# Reviewing a minibinder for a Hymenobacter VOC family protein

The starting design is a 92-residue helical minibinder that lays its second and third helices against a Hymenobacter VOC family protein.

Target: MATMSSESATSTLTLYVPPDTWPSVVEYYSVALGQEPNPAGPPEAVLLLPDGGELHIIATNDSQQLTPRAEPLFLNLTDVDLVENAYRIAIRLGATPKIPLQTIDVFPVLATETSQTGHVHLTLASVTFTSKTALGTDTTLGVLHNPNW

Starting design: SNEEDELTEEELEAYEEVVEEAEEAAEELAEAKKEGDSKRMVKIAKRAIRLLMRIINYISAKFRKLKQKAFSILFDIIENTPPEVLNSLLNQ

Folding the sequences together gives this model.
Amino acid sequence: MATMSSESATSTLTLYVPPDTWPSVVEYYSVALGQEPNPAGPPEAVLLLPDGGELHIIATNDSQQLTPRAEPLFLNLTDVDLVENAYRIAIRLGATPKIPLQTIDVFPVLATETSQTGHVHLTLASVTFTSKTALGTDTTLGVLHNPNW
Amino acid sequence: SNEEDELTEEELEAYEEVVEEAEEAAEELAEAKKEGDSKRMVKIAKRAIRLLMRIINYISAKFRKLKQKAFSILFDIIENTPPEVLNSLLNQ
Repeated sequence: MATMSSESATSTLTLYVPPDTWPSVVEYYSVALGQEPNPAGPPEAVLLLPDGGELHIIATNDSQQLTPRAEPLFLNLTDVDLVENAYRIAIRLGATPKIPLQTIDVFPVLATETSQTGHVHLTLASVTFTSKTALGTDTTLGVLHNPNW
Repeated sequence: SNEEDELTEEELEAYEEVVEEAEEAAEELAEAKKEGDSKRMVKIAKRAIRLLMRIINYISAKFRKLKQKAFSILFDIIENTPPEVLNSLLNQ
């Protein structure tokens, strides 16, 4: 029972982007995840996600692959500095703030024996990219850091 | 995957109940915001954020889709809650 929460469900997240925006998208995720991609060259860059899975950023001209994603993406980052850097670079790449960078205090919600104390300082931001930005379509990206995970 | 779906039916049902309640809270928050009812906004947002943080903390990172949904609702609530409302009771 206690072991049933482990691993193996991690999967690859694939982002298909036009070749001309690919370098900017790779730069954004490299900064946000605090990593150099490996492999790092076109047509593919690979980064590790905090959940143990992989992010693959693939340059393509195939319009079928470039179909816009319906869902926003949220990254739970390992360091508050990464959240700040991800927000800053997103603005430089032309994103519009949706939730300005901020920190909120969140108390634990369960009155259980295991985690009855402590405040959670959640640092977060979100931005929207439009068709004239690095991602090429309207997309919401959210970043957050919760030190108590 | 065979052994990789490790949430029990009961746990998944609890998750779905929290998500549904939080989605309803987001709708109620939008109504309270339109009416200018700051006290109601604080009550709705505080409860919804606490519920969402509980389920986010409970669910293993490997359940990416479940966590993404919960984060999405959390961000929607924070976006729709004015900063002064978020801080009014949280700073006590």

Helix 3 crosses the target's strands, with binder F71, F75 and I78 on a largely hydrophobic surface, flanked by binder R64 and E79. Helix 2 reaches target V106, V109 and W149. Every structure and outcome here comes from prediction, not from experiment.

Each round changes the parent, meaning the best design so far. Residues belong to the binder unless marked as the target's.

## Round 1

L7I with F75Q is predicted to impair binding severely. No reliable pose emerges. L7 has no lasting target contact, whereas F75 nestles among target F74, I99, L124, S126, G142 and L144. A polar amide in that greasy site is the likelier cause.

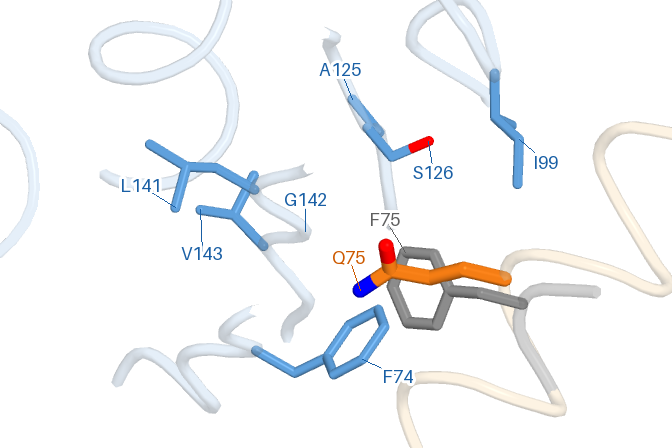
F75Q, overlaid on the parent's pose near target F74, I99 and S126, with the old side chain gray, the new one orange and target residues blue. The close-ups each come from a single predicted structure, whose polar contacts are dashed; the discussion ignores those that don't recur across predictions.

## Round 2

I49M and I56F together score far below the parent. The isoleucines rest against target V106 and W149 respectively, and the variant cannot be placed with confidence. Both replacements stay hydrophobic, so shape may be the problem.

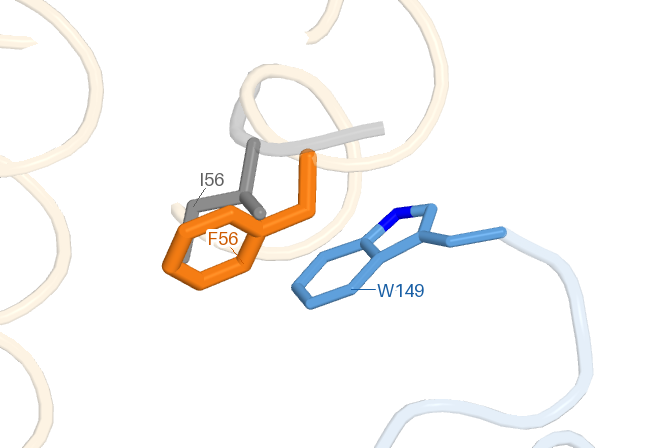
I56F beside target W149.

## Round 3

The pair F71K and I78T underperforms badly in silico. F71 lies against target F74, N76, L144 and W149, and I78 against target I99, I104 and L124. Adding charge and polarity to this nonpolar face probably explains why the pose becomes uncertain.

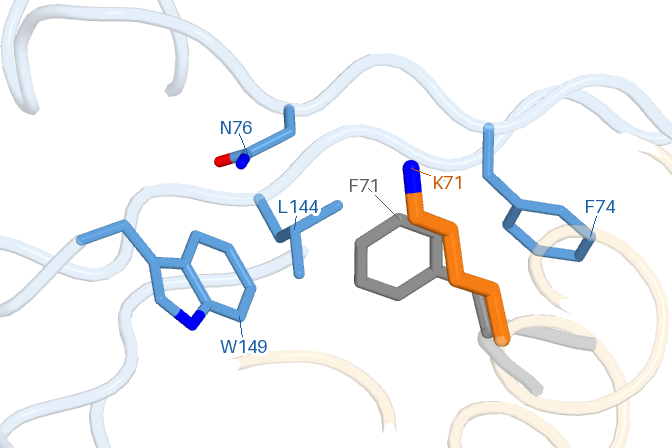
F71K, overlaid on the parent's pose near target F74, N76, L144 and W149.

## Round 4

Combining I49D, F71H and L74K is predicted to be very harmful. The model finds no convincing placement. Charges arrive where I49 meets target V106 and L74 grazes target L122, while histidine makes the ring at 71 more polar. Any of these could be costly to bury.

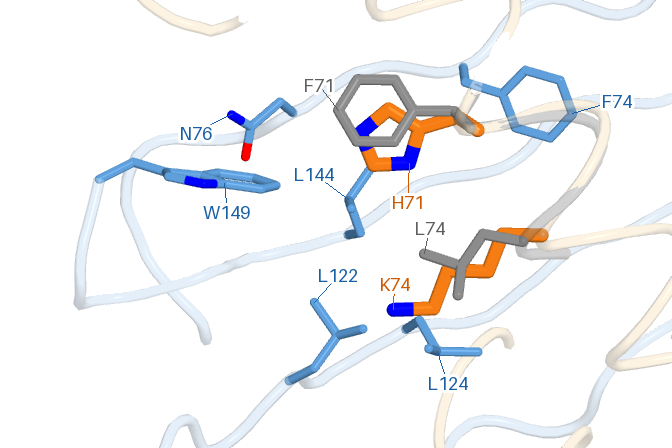
F71H and L74K, overlaid on the parent's pose near target F74, L122 and L144.

## Round 5

T8E, I56V and R64D are predicted to diminish binding sharply. The pose is unresolved. T8 is away from the interface and I56 touches target W149, while R64 hydrogen-bonds to target S11 and forms a salt bridge with target D51. Aspartate would plausibly turn that attraction into repulsion.

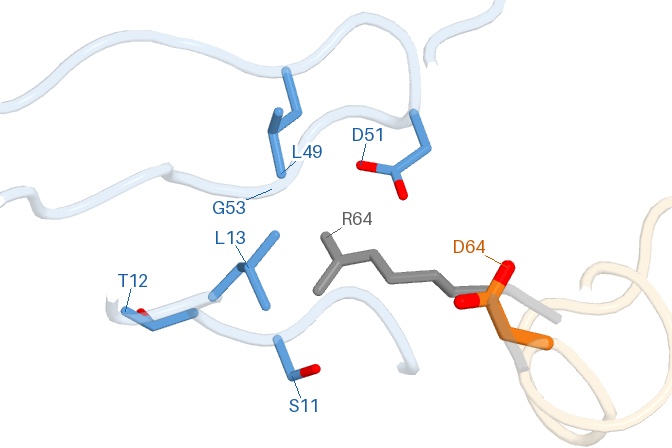
R64D, overlaid on the parent's pose near target S11 and D51.

## Round 6

With F71L and F75K, the design scores far below the parent. Both rings flanking target F74 and L144 disappear, and no dependable pose remains. Lysine in the nonpolar site at 75 looks costlier, though leucine is not tested alone.

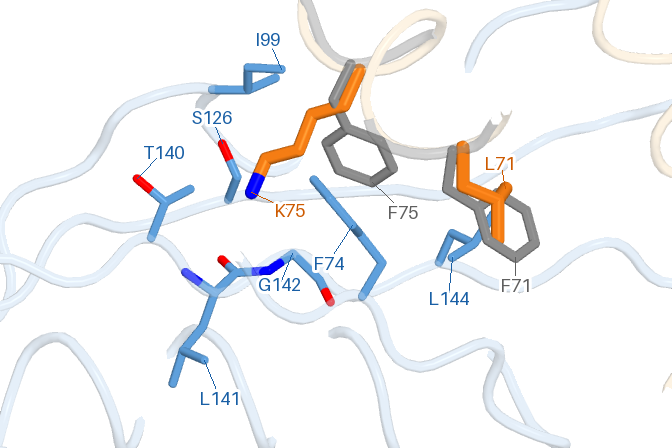
F75K and F71L, overlaid on the parent's pose near target F74, I99 and L144.

## Round 7

K62N, F75M and E79Q are predicted to impair binding heavily. The model cannot settle the complex. In the parent, K62 touches target A9 and E79 pairs with target K98. Methionine keeps position 75 hydrophobic, hinting that the flat ring itself matters, but the other swaps confound this.

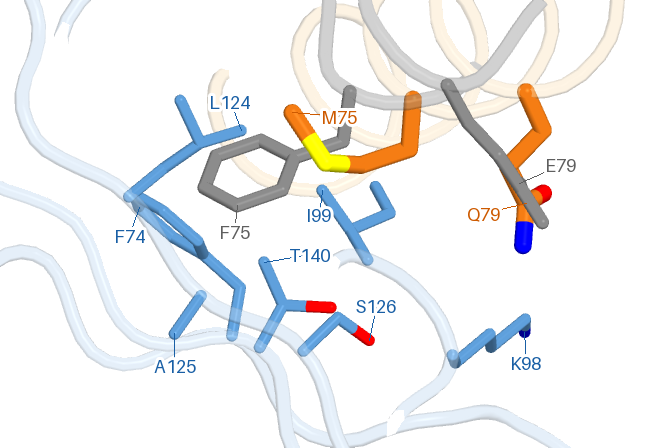
F75M and E79Q near target F74, K98 and I99.

## Round 8

E6K, F75V and I78M underperform by a wide margin in silico. Again the placement is unreliable. E6 has no persistent contact, so suspicion falls on the residues sharing target I99 and L124: valine is much smaller than phenylalanine, and methionine more flexible than isoleucine.

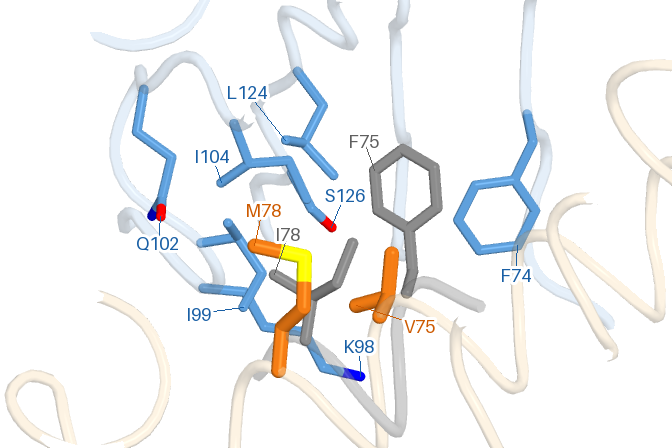
F75V and I78M near target I99, I104 and L124.

## Round 9

R50L with S72G is predicted to improve binding. R50 lies against target V109, whereas L50 meets target V106 and V120, a nonpolar patch that should suit leucine. G72 only brushes target F74, which serine touches more fully.

The pose shifts: M53 moves from target V106 to V120, and I49 loosens from target V106. K46 now touches that valine and hydrogen-bonds to the target F107 backbone. Neither swap is isolated, and both carry forward in the new parent.

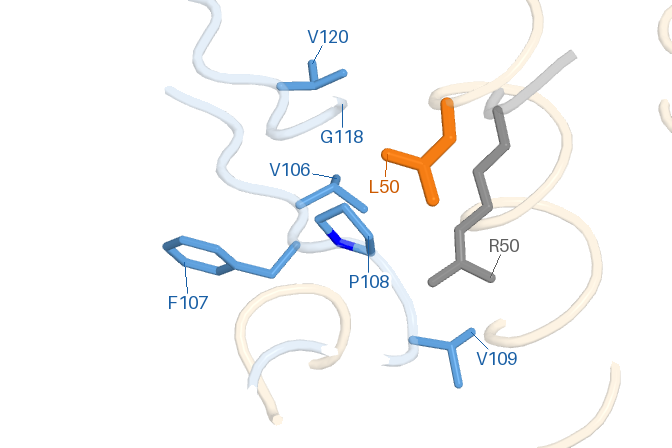
R50L among target V106, V109 and V120.

## Round 10

I49S plus F63W is predicted to be highly harmful. No trustworthy pose results. In the parent, I49 only skims target V106 and V120, and F63 has no stable target contact, so the contacts do not explain a loss this large.

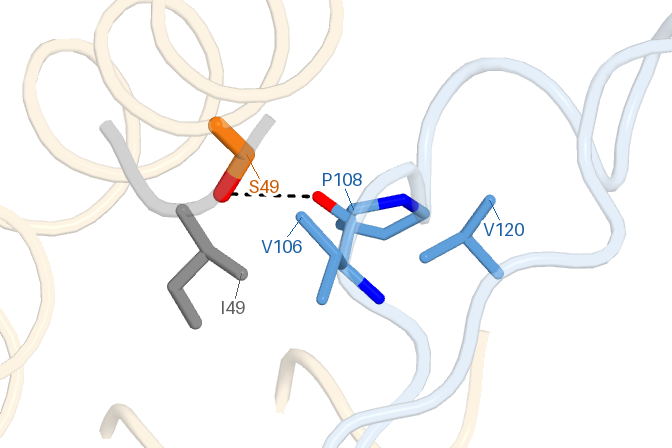
I49S near target V106, P108 and V120.

## Round 11

The design carrying E6R and Q68I scores far below the parent. Position 6 stays out of contact. Q68 rests against target F74 and hydrogen-bonds to its backbone, but I68 merely grazes target P72 and F74. Losing that bond probably matters, despite a new salt bridge from K67 to target D51.

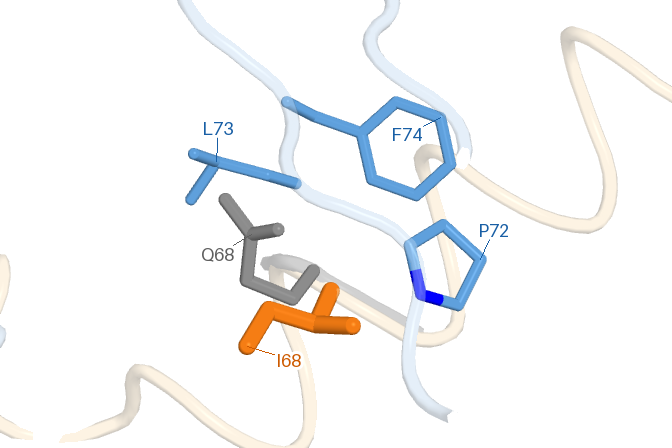
Q68I near target P72, L73 and F74.

## Round 12

F63Y, F71Y and F75V are predicted to diminish binding greatly. The pose shifts, with Y63 still off the interface and Y71 keeping its neighbors, target F74, N76 and L144. V75 picks up target K98 but loses target L124, G142 and L144, suggesting that valine is too short to fill the site.

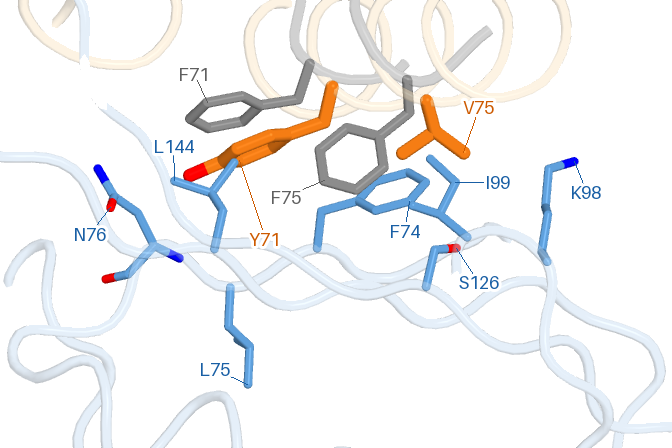
F75V and F71Y near target F74, I99 and L144.

## Round 13

Together, N57I, A61H and R64E underperform drastically in silico. The binder has no well-defined placement. Isoleucine cannot make the hydrogen bond from N57 to target N146, while a bulkier histidine and an acid replace residues touching target D51. Each is a plausible cause.

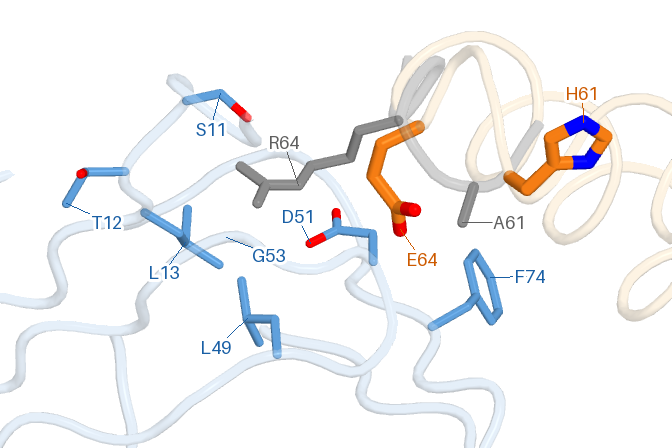
R64E and A61H, overlaid on the parent's pose near target S11 and D51.

## Round 14

M53I, A61P and L90S are predicted to boost binding. I53 keeps target V120 and L122 but gives up target N146. P61 adds target S11 to its contact with target D51, and may stiffen the loop. S90 still touches target D105 and now forms a backbone-to-backbone hydrogen bond with it.

L89 bonds likewise with target F107, L86 meets target I104, and I56 reaches target N76. The tail's pairing with the target backbone may underlie the gain, though no swap can be credited alone. This becomes the parent.

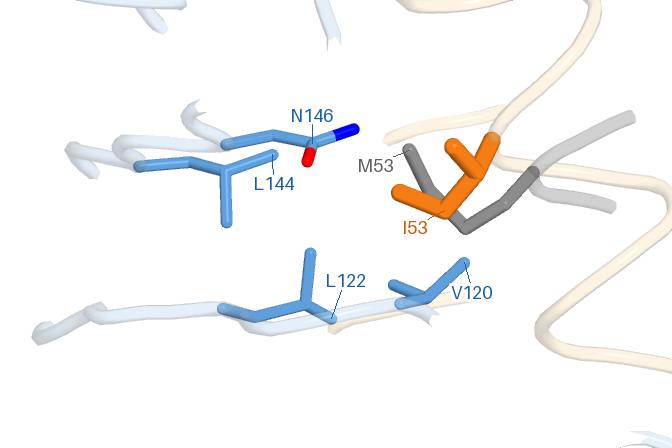
M53I near target V120, L122 and N146.

## Round 15

E79K, L86I and Q92K are predicted to be harmless, scoring about level with the parent, which stays. K79 still touches target K98 and I99 without the salt bridge, while I86 and K92 keep target I104 and F107 respectively. The bridge seems dispensable, although new contacts, including a backbone bond between R64 and target T10, may compensate.

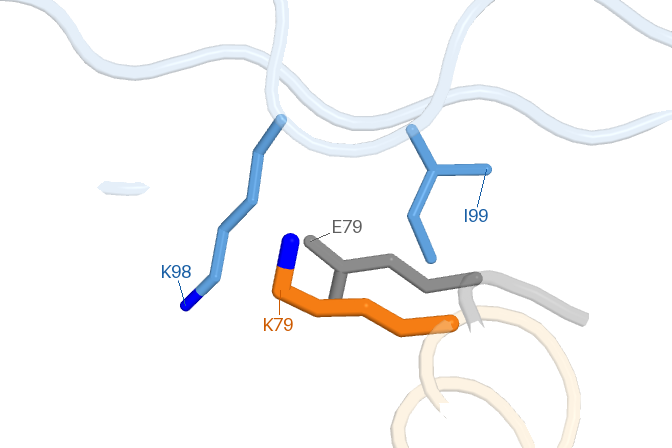
E79K beside target K98 and I99.

## Round 16

R54H with Q92N leaves predicted binding essentially unchanged, and the parent is kept. Neither residue at 54 holds a target contact, and N92 loses the one Q92 makes with target F107. That terminal contact apparently contributes little.

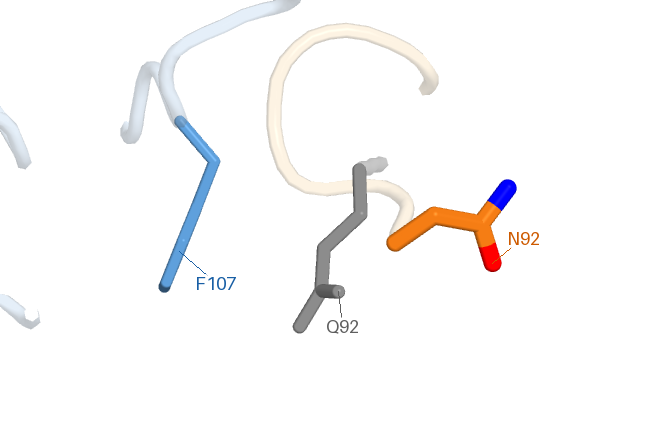
Q92N near target F107.

## Round 17

K46L, R64E and E79Q score below the parent. L46 keeps target V106 but loses target F107 and its hydrogen bond, and Q79 loses the salt bridge to target K98. E64 gives up its bond to target S11 and puts negative charge near target D51, although K67 now pairs with that aspartate. Given round 15, positions 46 and 64 are the likelier causes.

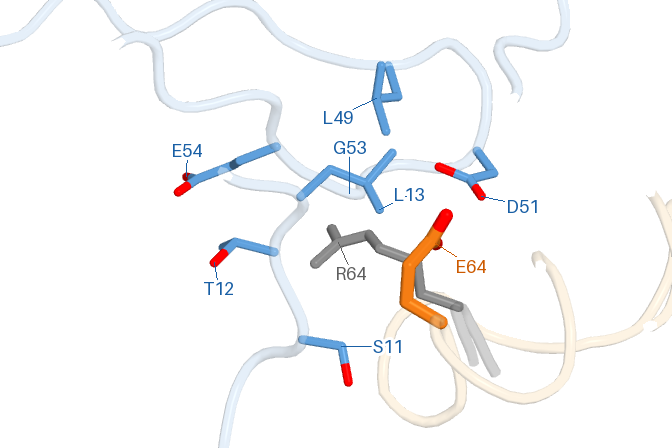
R64E near target S11, L13 and D51.

## The resulting design

The best design comes from round 14 and carries R50L, M53I, A61P, S72G and L90S. It outperforms the start in silico, with a confidently modelled interface.

Final design: SNEEDELTEEELEAYEEVVEEAEEAAEELAEAKKEGDSKRMVKIAKRAILLLIRIINYISPKFRKLKQKAFGILFDIIENTPPEVLNSLSNQ

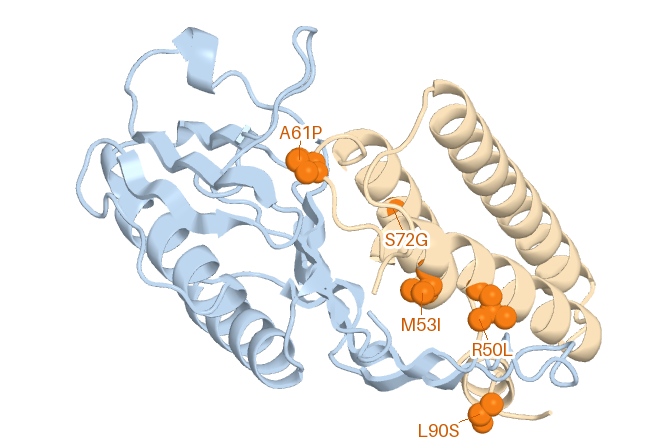
The final complex, with the target pale blue, the binder pale orange and side chains that differ from the start as orange spheres.

## What this target wants

These preferences are inferred from combined swaps. The predictions favor a hydrophobic core of F71, F75 and I78 over target F74, I99, L124 and L144. Every variant altering those positions fares much worse, even with nonpolar replacements. On helix 2, they favor aliphatic side chains at 49, 50 and 53, facing target V106, V120 and L122, with isoleucine kept at 56.

Around that core, they favor specific polar partners: R64 for target S11 and D51, Q68 for the target F74 backbone, N57 for target N146 and K46 for the target F107 backbone. The best design also has proline at 61 and a tail whose backbone pairs with target D105 and F107. Positions 54, 79 and 92 appear more forgiving.

The predictions argue against shrinking the ring at 75, putting charge into the hydrophobic face, trading the hydrogen-bonding side chain at 68 for a nonpolar one, or placing an acid at 64 beside target D51.